The target is a bacterial YdhG-like domain-containing protein.

Target sequence: MPEKKPTKDPAAAVVEKIASYPAPYDAVGKRLHEVILEAAPELQPRLFYGMPGYAKGKGPILCHFIAEKYISFGLSEKANVVAGEGASDKLMPSGWFLTELDDATEKRISEIVRQAVQ

Starting minibinder sequence: SSLGEASLTFLAGQLLGRAEKEFGVDPYEISEEEAEEEMKELKRFIIALGLKEGYPSDPSLLTFEDIQAIIEKYADEIDEKLRRILERRRRRQ

Backbone model:
């Protein structure tokens, strides 16, 4: 049996939340959800303070996002963070803005998520 | 370029998630209403700290970088606020 979920399917609650975002971020968010889970199938979606969130089982949230005028996507403390080119040792990037998902952006997010779960 | 309310919610979420792990609280031991109130309380606190630095009170006028700068400058005060929020949650559990 799969692990008991609190009140309803947490993955369905995340999909419903994404569908509630203003266009085009309902569609962009849906694709982002797919990209995250394809990159790291061990993650399970659940709402995190009302935002789509992703964690291994009942563990801490590893990444989450929210949309309004753009998507803010980022890693939580437990995720491995890789400094980008030119990044400061004192400030590691863990949040990104996106307005669309082209192939290059999806690949970058996949790399970020895969590294975050290791 | 305005980041708006969503950016503040996003960054406050990162702070809350870190504090939940640090204080060992179960993220499933909170009602939706309690979570909303914790988020509102933290966001209002961050906005109030920003006022001390001359930032506007309307979060739609803040950039992501503005919010990060406030959080970095007032990290100790924010950590204490997070402790108080989560201690209240723990006592209610």
């Amino acid at each position: 049996m799969p692990e008991k979920k609190p009140t309803k399917d947490p993955a369905a609650a995340v999909v419903e939340k994404i569908a509630s975002y203003p266009a085009p971020y309902d569609a962009v968010g849906k694709r982002l959800h797919e990209v995250i889970l394809e990159a790291a199938p061990e993650l399970q979606p659940r709402l995190f303070y009302g935002m789509p969130g992703y964690a291994k089982g009942k563990g801490p949230i590893l990444c989450h996002f929210i949309a309004e005028k753009y998507i803010s996507f980022g890693l939580s403390e437990k995720a491995n963070v890789v400094a980008g080119e030119g990044a400061s040792d004192k400030l590691m990037p863990s949040g990104w803005f996106l307005t669309e998902l082209d192939d290059a952006t999806e690949k970058r997010i996949s790399e970020i998520v895969r590294q975050a779960v290791q | 370029s305005s980041l708006g309310e969503a950016s503040l919610t996003f960054l406050a979420g990162q702070l809350l998630g870190r504090a939940e792990k640090e204080f060992g609280v179960d993220p499933y031991e909170i009602s939706e209403e309690e979570a909303e109130e914790e988020m509102k309380e933290l966001k209002r606190f961050i906005i109030a700290l920003g006022l001390k630095e001359g930032y506007p009170s309307d979060p739609s006028l803040l950039t992501f970088e503005d919010i990060q700068a406030i959080i970095e400058k007032y990290a100790d005060e924010i950590d204490e606020k997070l402790r108080r929020i989560l201690e209240r949650r723990r006592r209610r559990q």

All structures and binding effects here are computed, not measured, and may be mistaken.

The substitution S7→D, in the binder's first helix, gives a large predicted gain and becomes the reference. Serine and aspartate both hydrogen-bond to target Y70, so the contacts alone do not explain the difference. A charged carboxylate may be the better acceptor for the tyrosine hydroxyl.

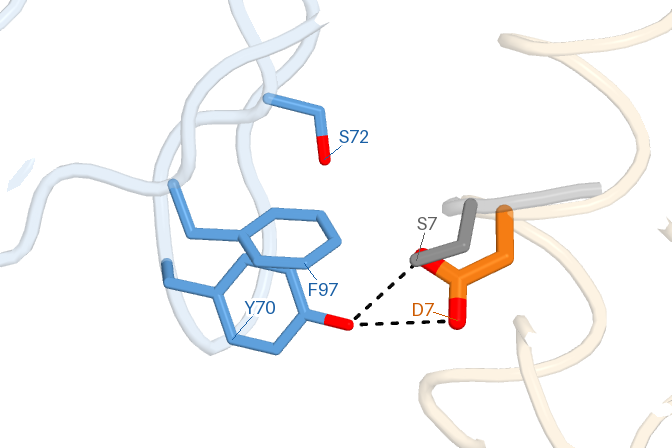
S7→D beside target Y70, S72 and F97, with the old side chain gray, the new one orange and target residues blue. In every panel, a dashed line is a polar contact in that particular model; the text follows the consensus of the predictions, so the two can differ.

G17→W, also in helix 1, is predicted to be damaging and is dropped. Where glycine only grazes target F48, tryptophan lies against F48 and S76 and hydrogen-bonds to the I61 backbone. However, binder Q14 loses its bond to the target L75 backbone, K21 leaves target P60, and E38 loses its bond to target Y49. Fitting the large ring probably costs the neighbors more than it adds.

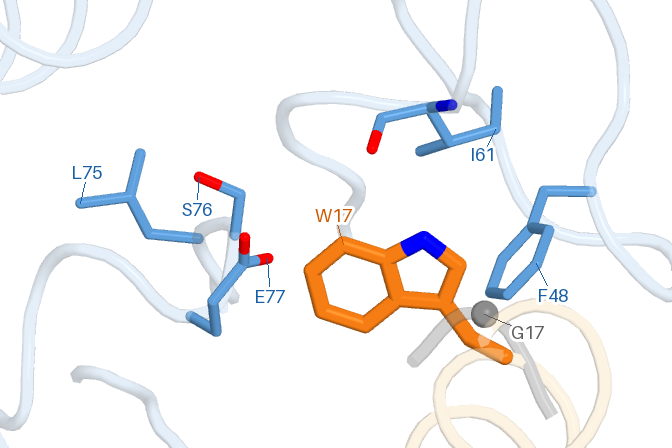
G17→W with target F48, I61, L75, S76 and E77.

The helix 1 double mutant L3→M/F10→P ranks far lower and is discarded. In the reference, L3 touches target Y70, and F10 rests against target H64, I66, S72, F73, G74 and G95. The mutant cannot be placed reliably on the target. Proline is the likelier cause, since it removes the ring and disrupts helical hydrogen bonding, but the pair does not separate the two effects.

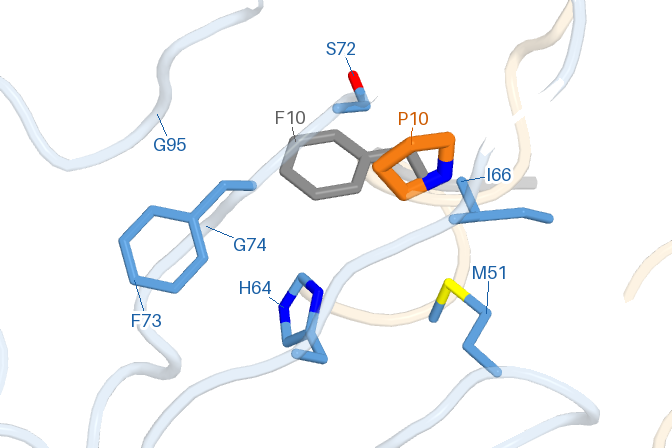
F10→P with target M51, H64, I66 and S72 to G74.

P27→E, in the loop after helix 1, is favored by the calculation and joins the reference. Proline makes only glancing contact with target R46, K58 and G59, whereas glutamate forms a salt bridge with R46 and lies against F48 and Y49. An acid beside this arginine plausibly explains the gain, although other contacts also change: binder Q14 gains a hydrogen bond to target H64, and binder K21 trades its salt bridge with target E77 for a backbone bond.

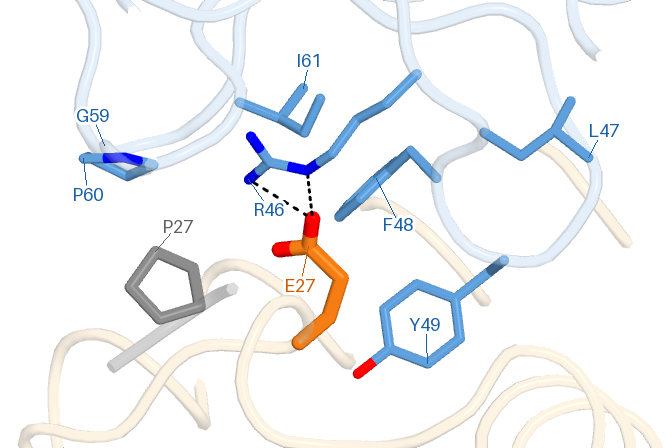
P27→E with target R46 to Y49 and G59 to I61.

With F10→S, the modelled interaction gets much weaker, and phenylalanine stays. Its ring covers target H64, I66 and S72 to G74, a surface that the small, polar serine hardly reaches. The bond from binder Q14 to target H64 also disappears. This single substitution suggests that the ring is a main anchor.

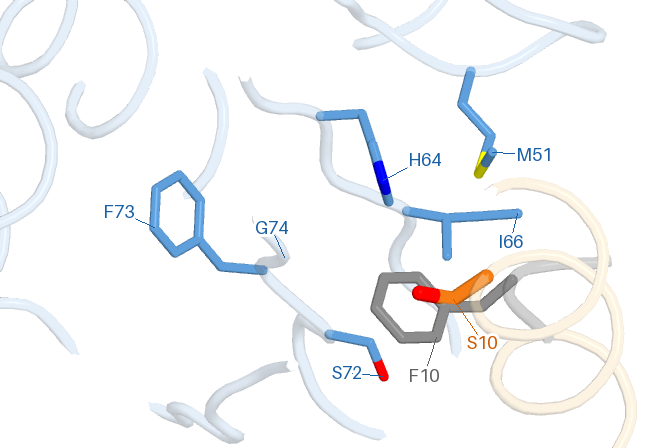
F10→S with target M51, H64, I66 and S72 to G74.

F64→M, in the binder's third helix, is predicted to be tolerated, without enough benefit to keep it. Both side chains lean on target F97, so this contact appears to need hydrophobic bulk more than an aromatic ring.

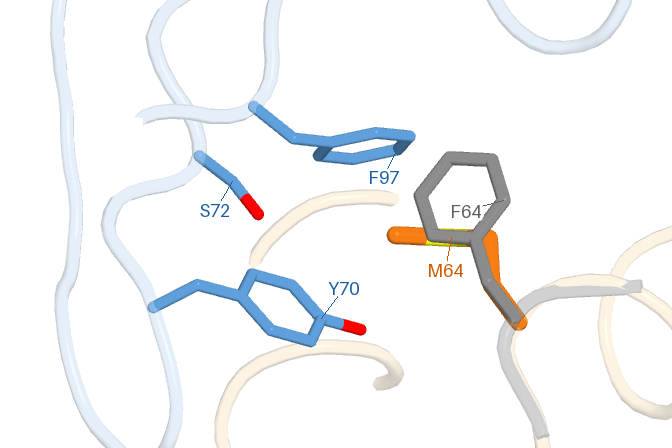
F64→M with target Y70, S72 and F97.

G4→Y leaves the ranking about level and is not adopted. Glycine, near the start of helix 1, just brushes target E68, while tyrosine reaches K69. Contact with a flexible lysine at the edge of the site seems to be worth little.

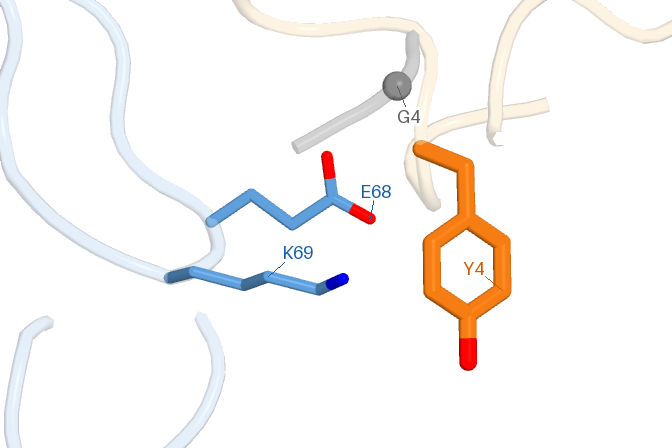
G4→Y with target E68 and K69.

The calculation is indifferent to R18→Q in helix 1, so arginine remains. Both residues touch target E77, and glutamine adds a hydrogen bond to it. Binder Q14 meanwhile loses its bond to the target L75 backbone, which may cancel any benefit.

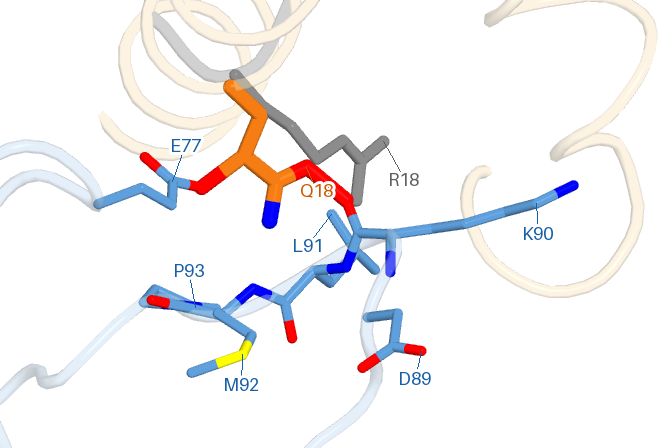
R18→Q with target E77 and D89 to P93.

L3→Q/E72→R brings a predicted gain, and both substitutions enter the reference. Leucine at binder position 3 simply touches target K69, whereas glutamine lies along K69 and Y70 and hydrogen-bonds to the backbone of both. In helix 3, binder E72 has no persistent partner, and arginine only skims target V81 and A83.

The binder also shifts. Its D7 gains a hydrogen bond to target S72, its F10 backbone bonds to target H64, and its Q14 exchanges a bond to H64 for contact with target A79, while R18 and K21 give up contacts with target E77. The glutamine's new bonds are an appealing explanation, but this mutant cannot assign the credit.

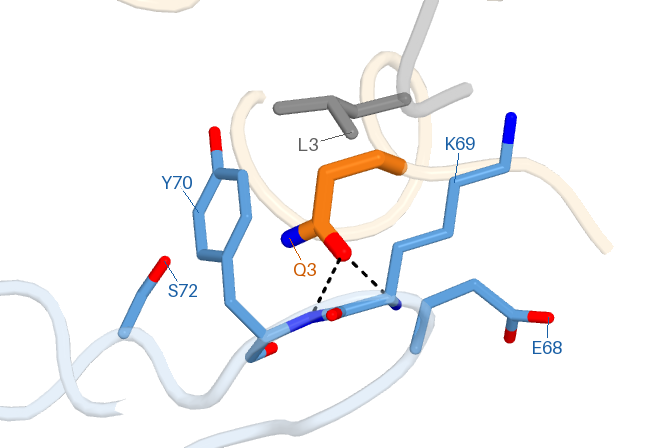
L3→Q with target E68, K69, Y70 and S72.

Y28→H, in the binder loop, is predicted to be neutral and is set aside. Tyrosine contacts target R46 and K58, and the smaller histidine retains only R46. The K58 contact therefore looks dispensable.

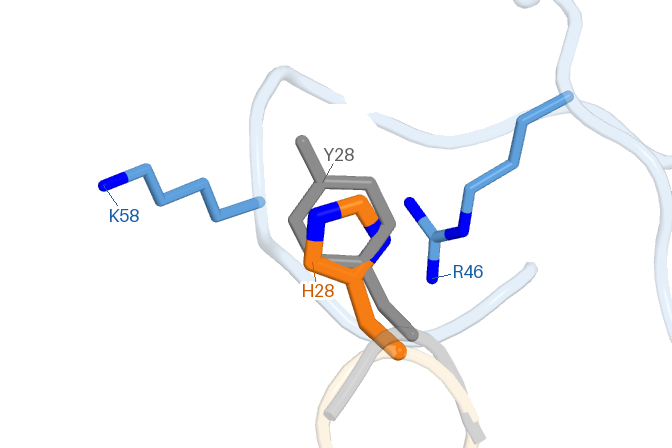
Y28→H with target R46 and K58.

Shortening the neighboring acid, E27→D, makes no clear difference to the ranking, and glutamate is retained. In the current reference, E27 lies against target F48 and Y49, and binder D26 holds the salt bridge to target R46. Aspartate at 27 keeps F48, gives up Y49 and pairs with R46 itself. Negative charge in this loop may matter more than its exact reach.

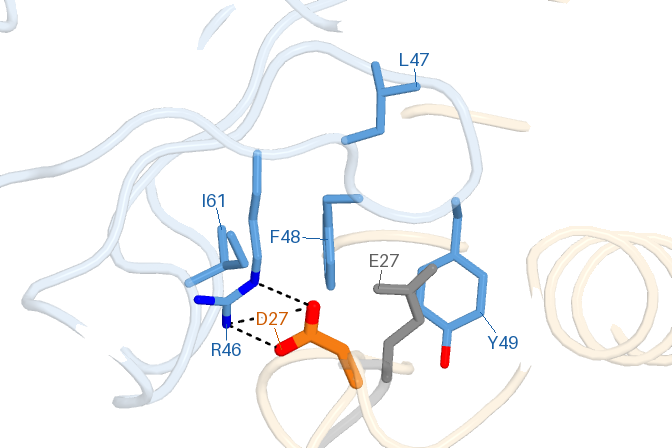
E27→D with target R46 to Y49 and I61.

Q3→L/D7→S, which restores two starting residues, produces a large predicted loss and is rejected. Leucine touches target E68 and K69 but cannot replace the side-chain bonds to the K69 and Y70 backbone. Serine keeps a hydrogen bond to target Y70 but lacks the one to S72. The binder moves, losing the F10 backbone bond to target H64 and the Q14 contacts with target A79 and V81. Together, these polar residues probably hold the start of helix 1 in position.

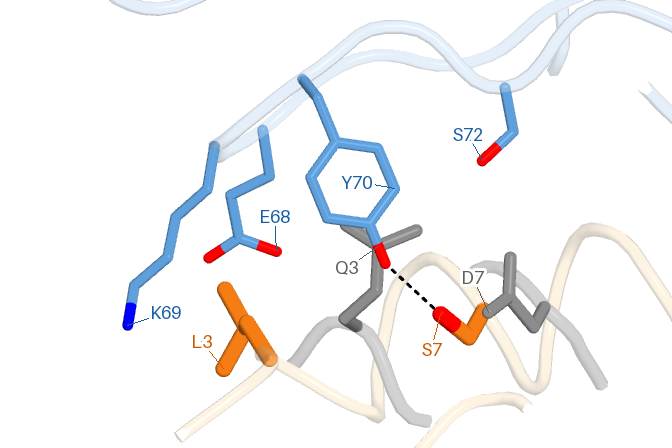
Q3→L/D7→S with target E68, K69, Y70 and S72.

E20→W, late in helix 1, ranks alongside the reference and is not carried forward. Either side chain touches target Y49 and hydrogen-bonds to it. Binder E38 gains a bond to Y49, while binder E27 loses contact with it and the salt bridge from binder D26 to target R46 breaks. These changes may roughly balance.

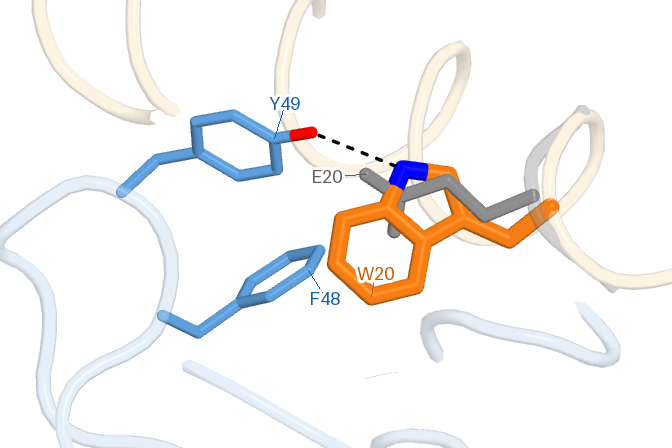
E20→W with target F48 and Y49.

The calculation strongly disfavors A6→L/Q14→G in helix 1, and neither is kept. Leucine preserves alanine's contact with target I66 and adds E68. Q14 touches target H64, A79 and V81 and hydrogen-bonds to the L75 and S94 backbone, but glycine leaves only faint contact with H64 and S76. Binder T9 and L15 also lose target I66 and V81, respectively. Removing the glutamine, with glycine's poor helix propensity, is the likelier cause, though crowding by leucine cannot be excluded.

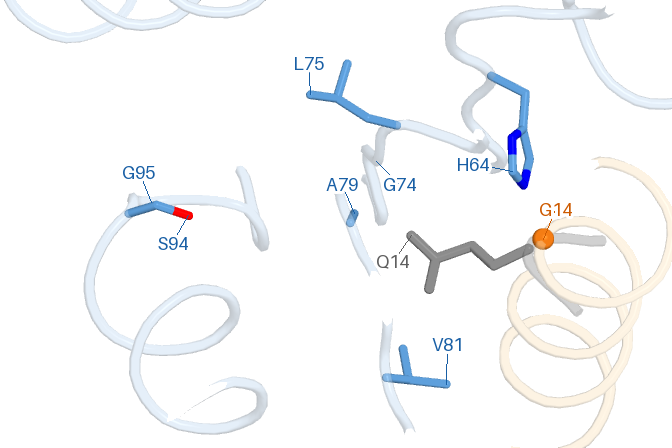
Q14→G with target H64, G74, L75, A79, V81, S94 and G95.

For G13→E the predicted loss is large, and glycine stays. This helix 1 position faces target F48, M51 and H64 with minimal contact, and the mutant yields no dependable binding arrangement. There is probably too little room for a long, charged side chain. A residue with few contacts can still matter by letting the helix approach closely.

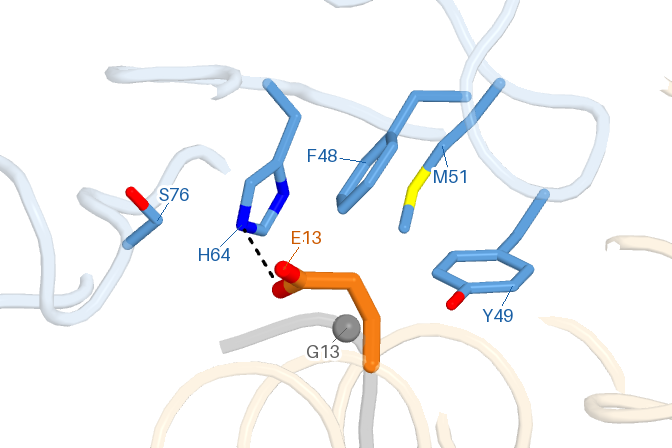
G13→E with target F48, Y49, M51, H64 and S76.

Q3→M weakens the modelled interaction and is not taken up. Methionine touches target E68, K69 and Y70 but lacks the amide that bonds to the K69 and Y70 backbone. Since nothing else is substituted, this supports a role for glutamine's hydrogen bonds beyond simply filling space.

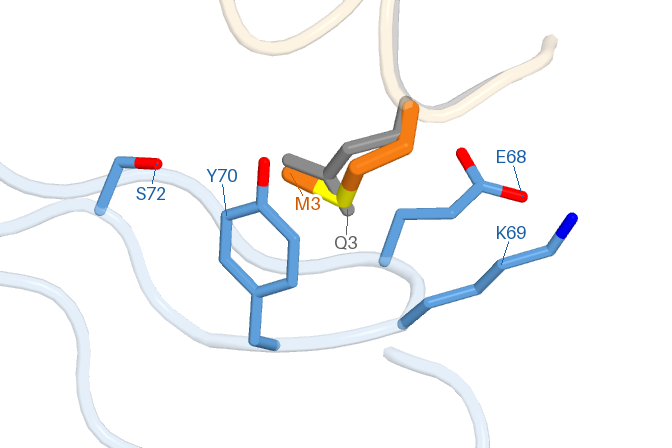
Q3→M with target E68, K69, Y70 and S72.

R18→Q, tried on the present reference, is again predicted to be tolerated and is left out. Arginine here makes a backbone-to-backbone bond with target S76, while glutamine contacts E77 and K78 and bonds to the K78 backbone. Binder S2 and Q3 gain bonds to target K69 and E68, respectively, but binder Q14 loses target A79 and V81. The contacts appear to be redistributed without net benefit.

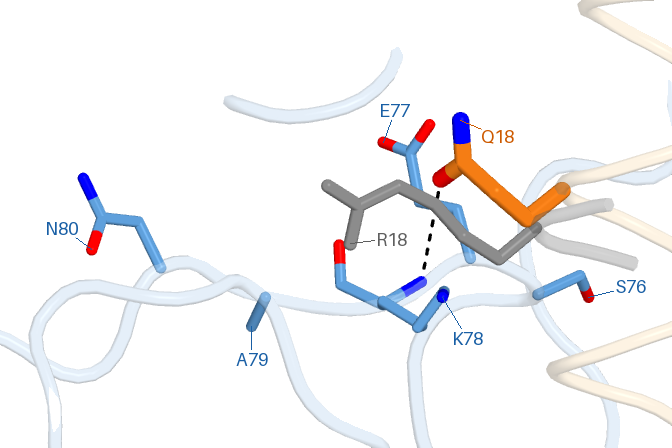
R18→Q with target S76 to N80.

T9→A has little predicted effect, so the reference stands. Threonine in helix 1 sits against target M51 and I66, which alanine scarcely reaches. This packing seems secondary to that of the adjacent binder F10.

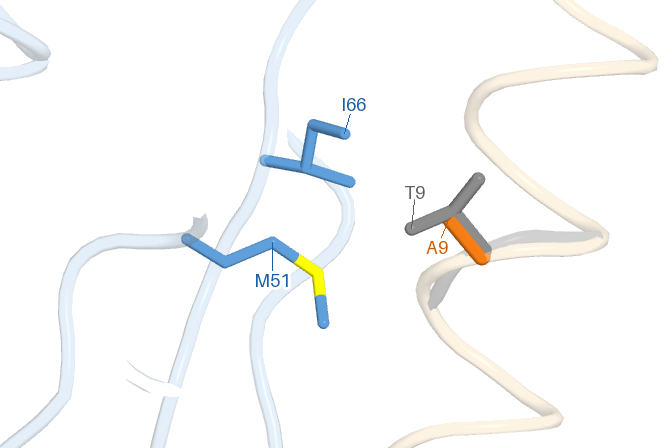
T9→A with target M51 and I66.

E38→D, in helix 2, ranks about the same and is not retained. Glutamate only brushes target Y49, and the shorter aspartate has no lasting partner, so there is apparently little to lose.

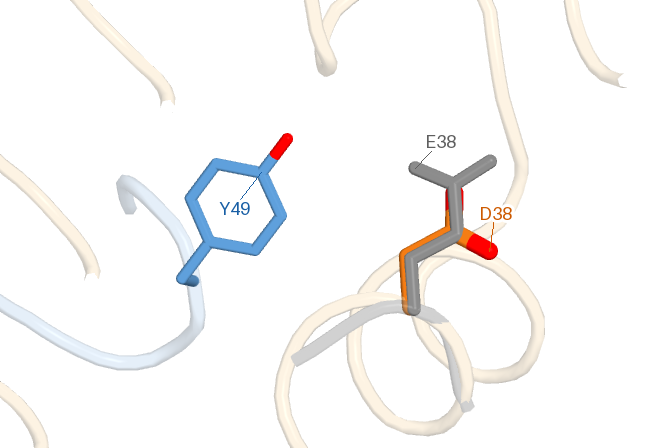
E38→D with target Y49.

The best design overall carries L3→Q/S7→D/P27→E/E72→R. It ranks far above the start, and its interface is predicted with confidence.

Final sequence: SSQGEADLTFLAGQLLGRAEKEFGVDEYEISEEEAEEEMKELKRFIIALGLKEGYPSDPSLLTFEDIQAIIRKYADEIDEKLRRILERRRRRQ

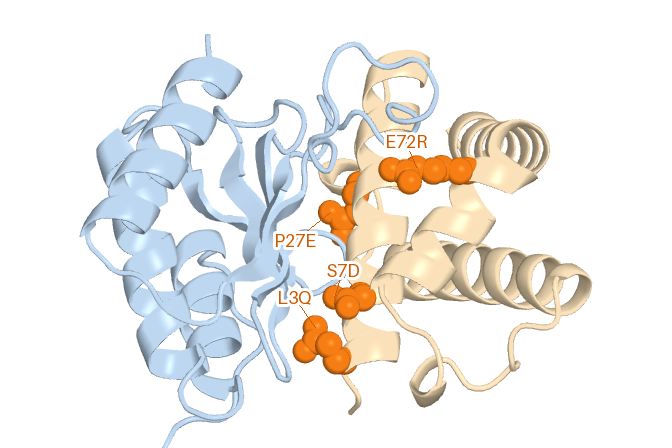
The final complex, with the target pale blue, the binder pale orange and the side chains that differ from the start as orange spheres.

The predictions favor a binder whose first helix lies close against the target's strands. Binder position 10 calls for a large hydrophobic ring over target H64, I66 and S72 to G74, with glycine at 13 and 17 leaving room around it. Polar side chains appear to fix the helix in place: aspartate at 7 for target Y70 and S72, glutamine at 3 for the K69 and Y70 backbone, and probably glutamine at 14 for the L75 and S94 backbone. In the following loop, an acid at binder position 27, near target R46 and F48, is preferred to proline.

Binder positions 4, 9, 18, 20, 28, 38 and 64 accept the alternatives tried, and the separate value of binder R72 is unresolved. The calculations argue against shrinking the ring at 10, adding charged bulk at 13 or a large ring at 17, and exchanging the hydrogen-bonding side chain at 3 for a hydrophobic one. Extra contacts bring no predicted benefit in these mutants when they come at the expense of existing ones.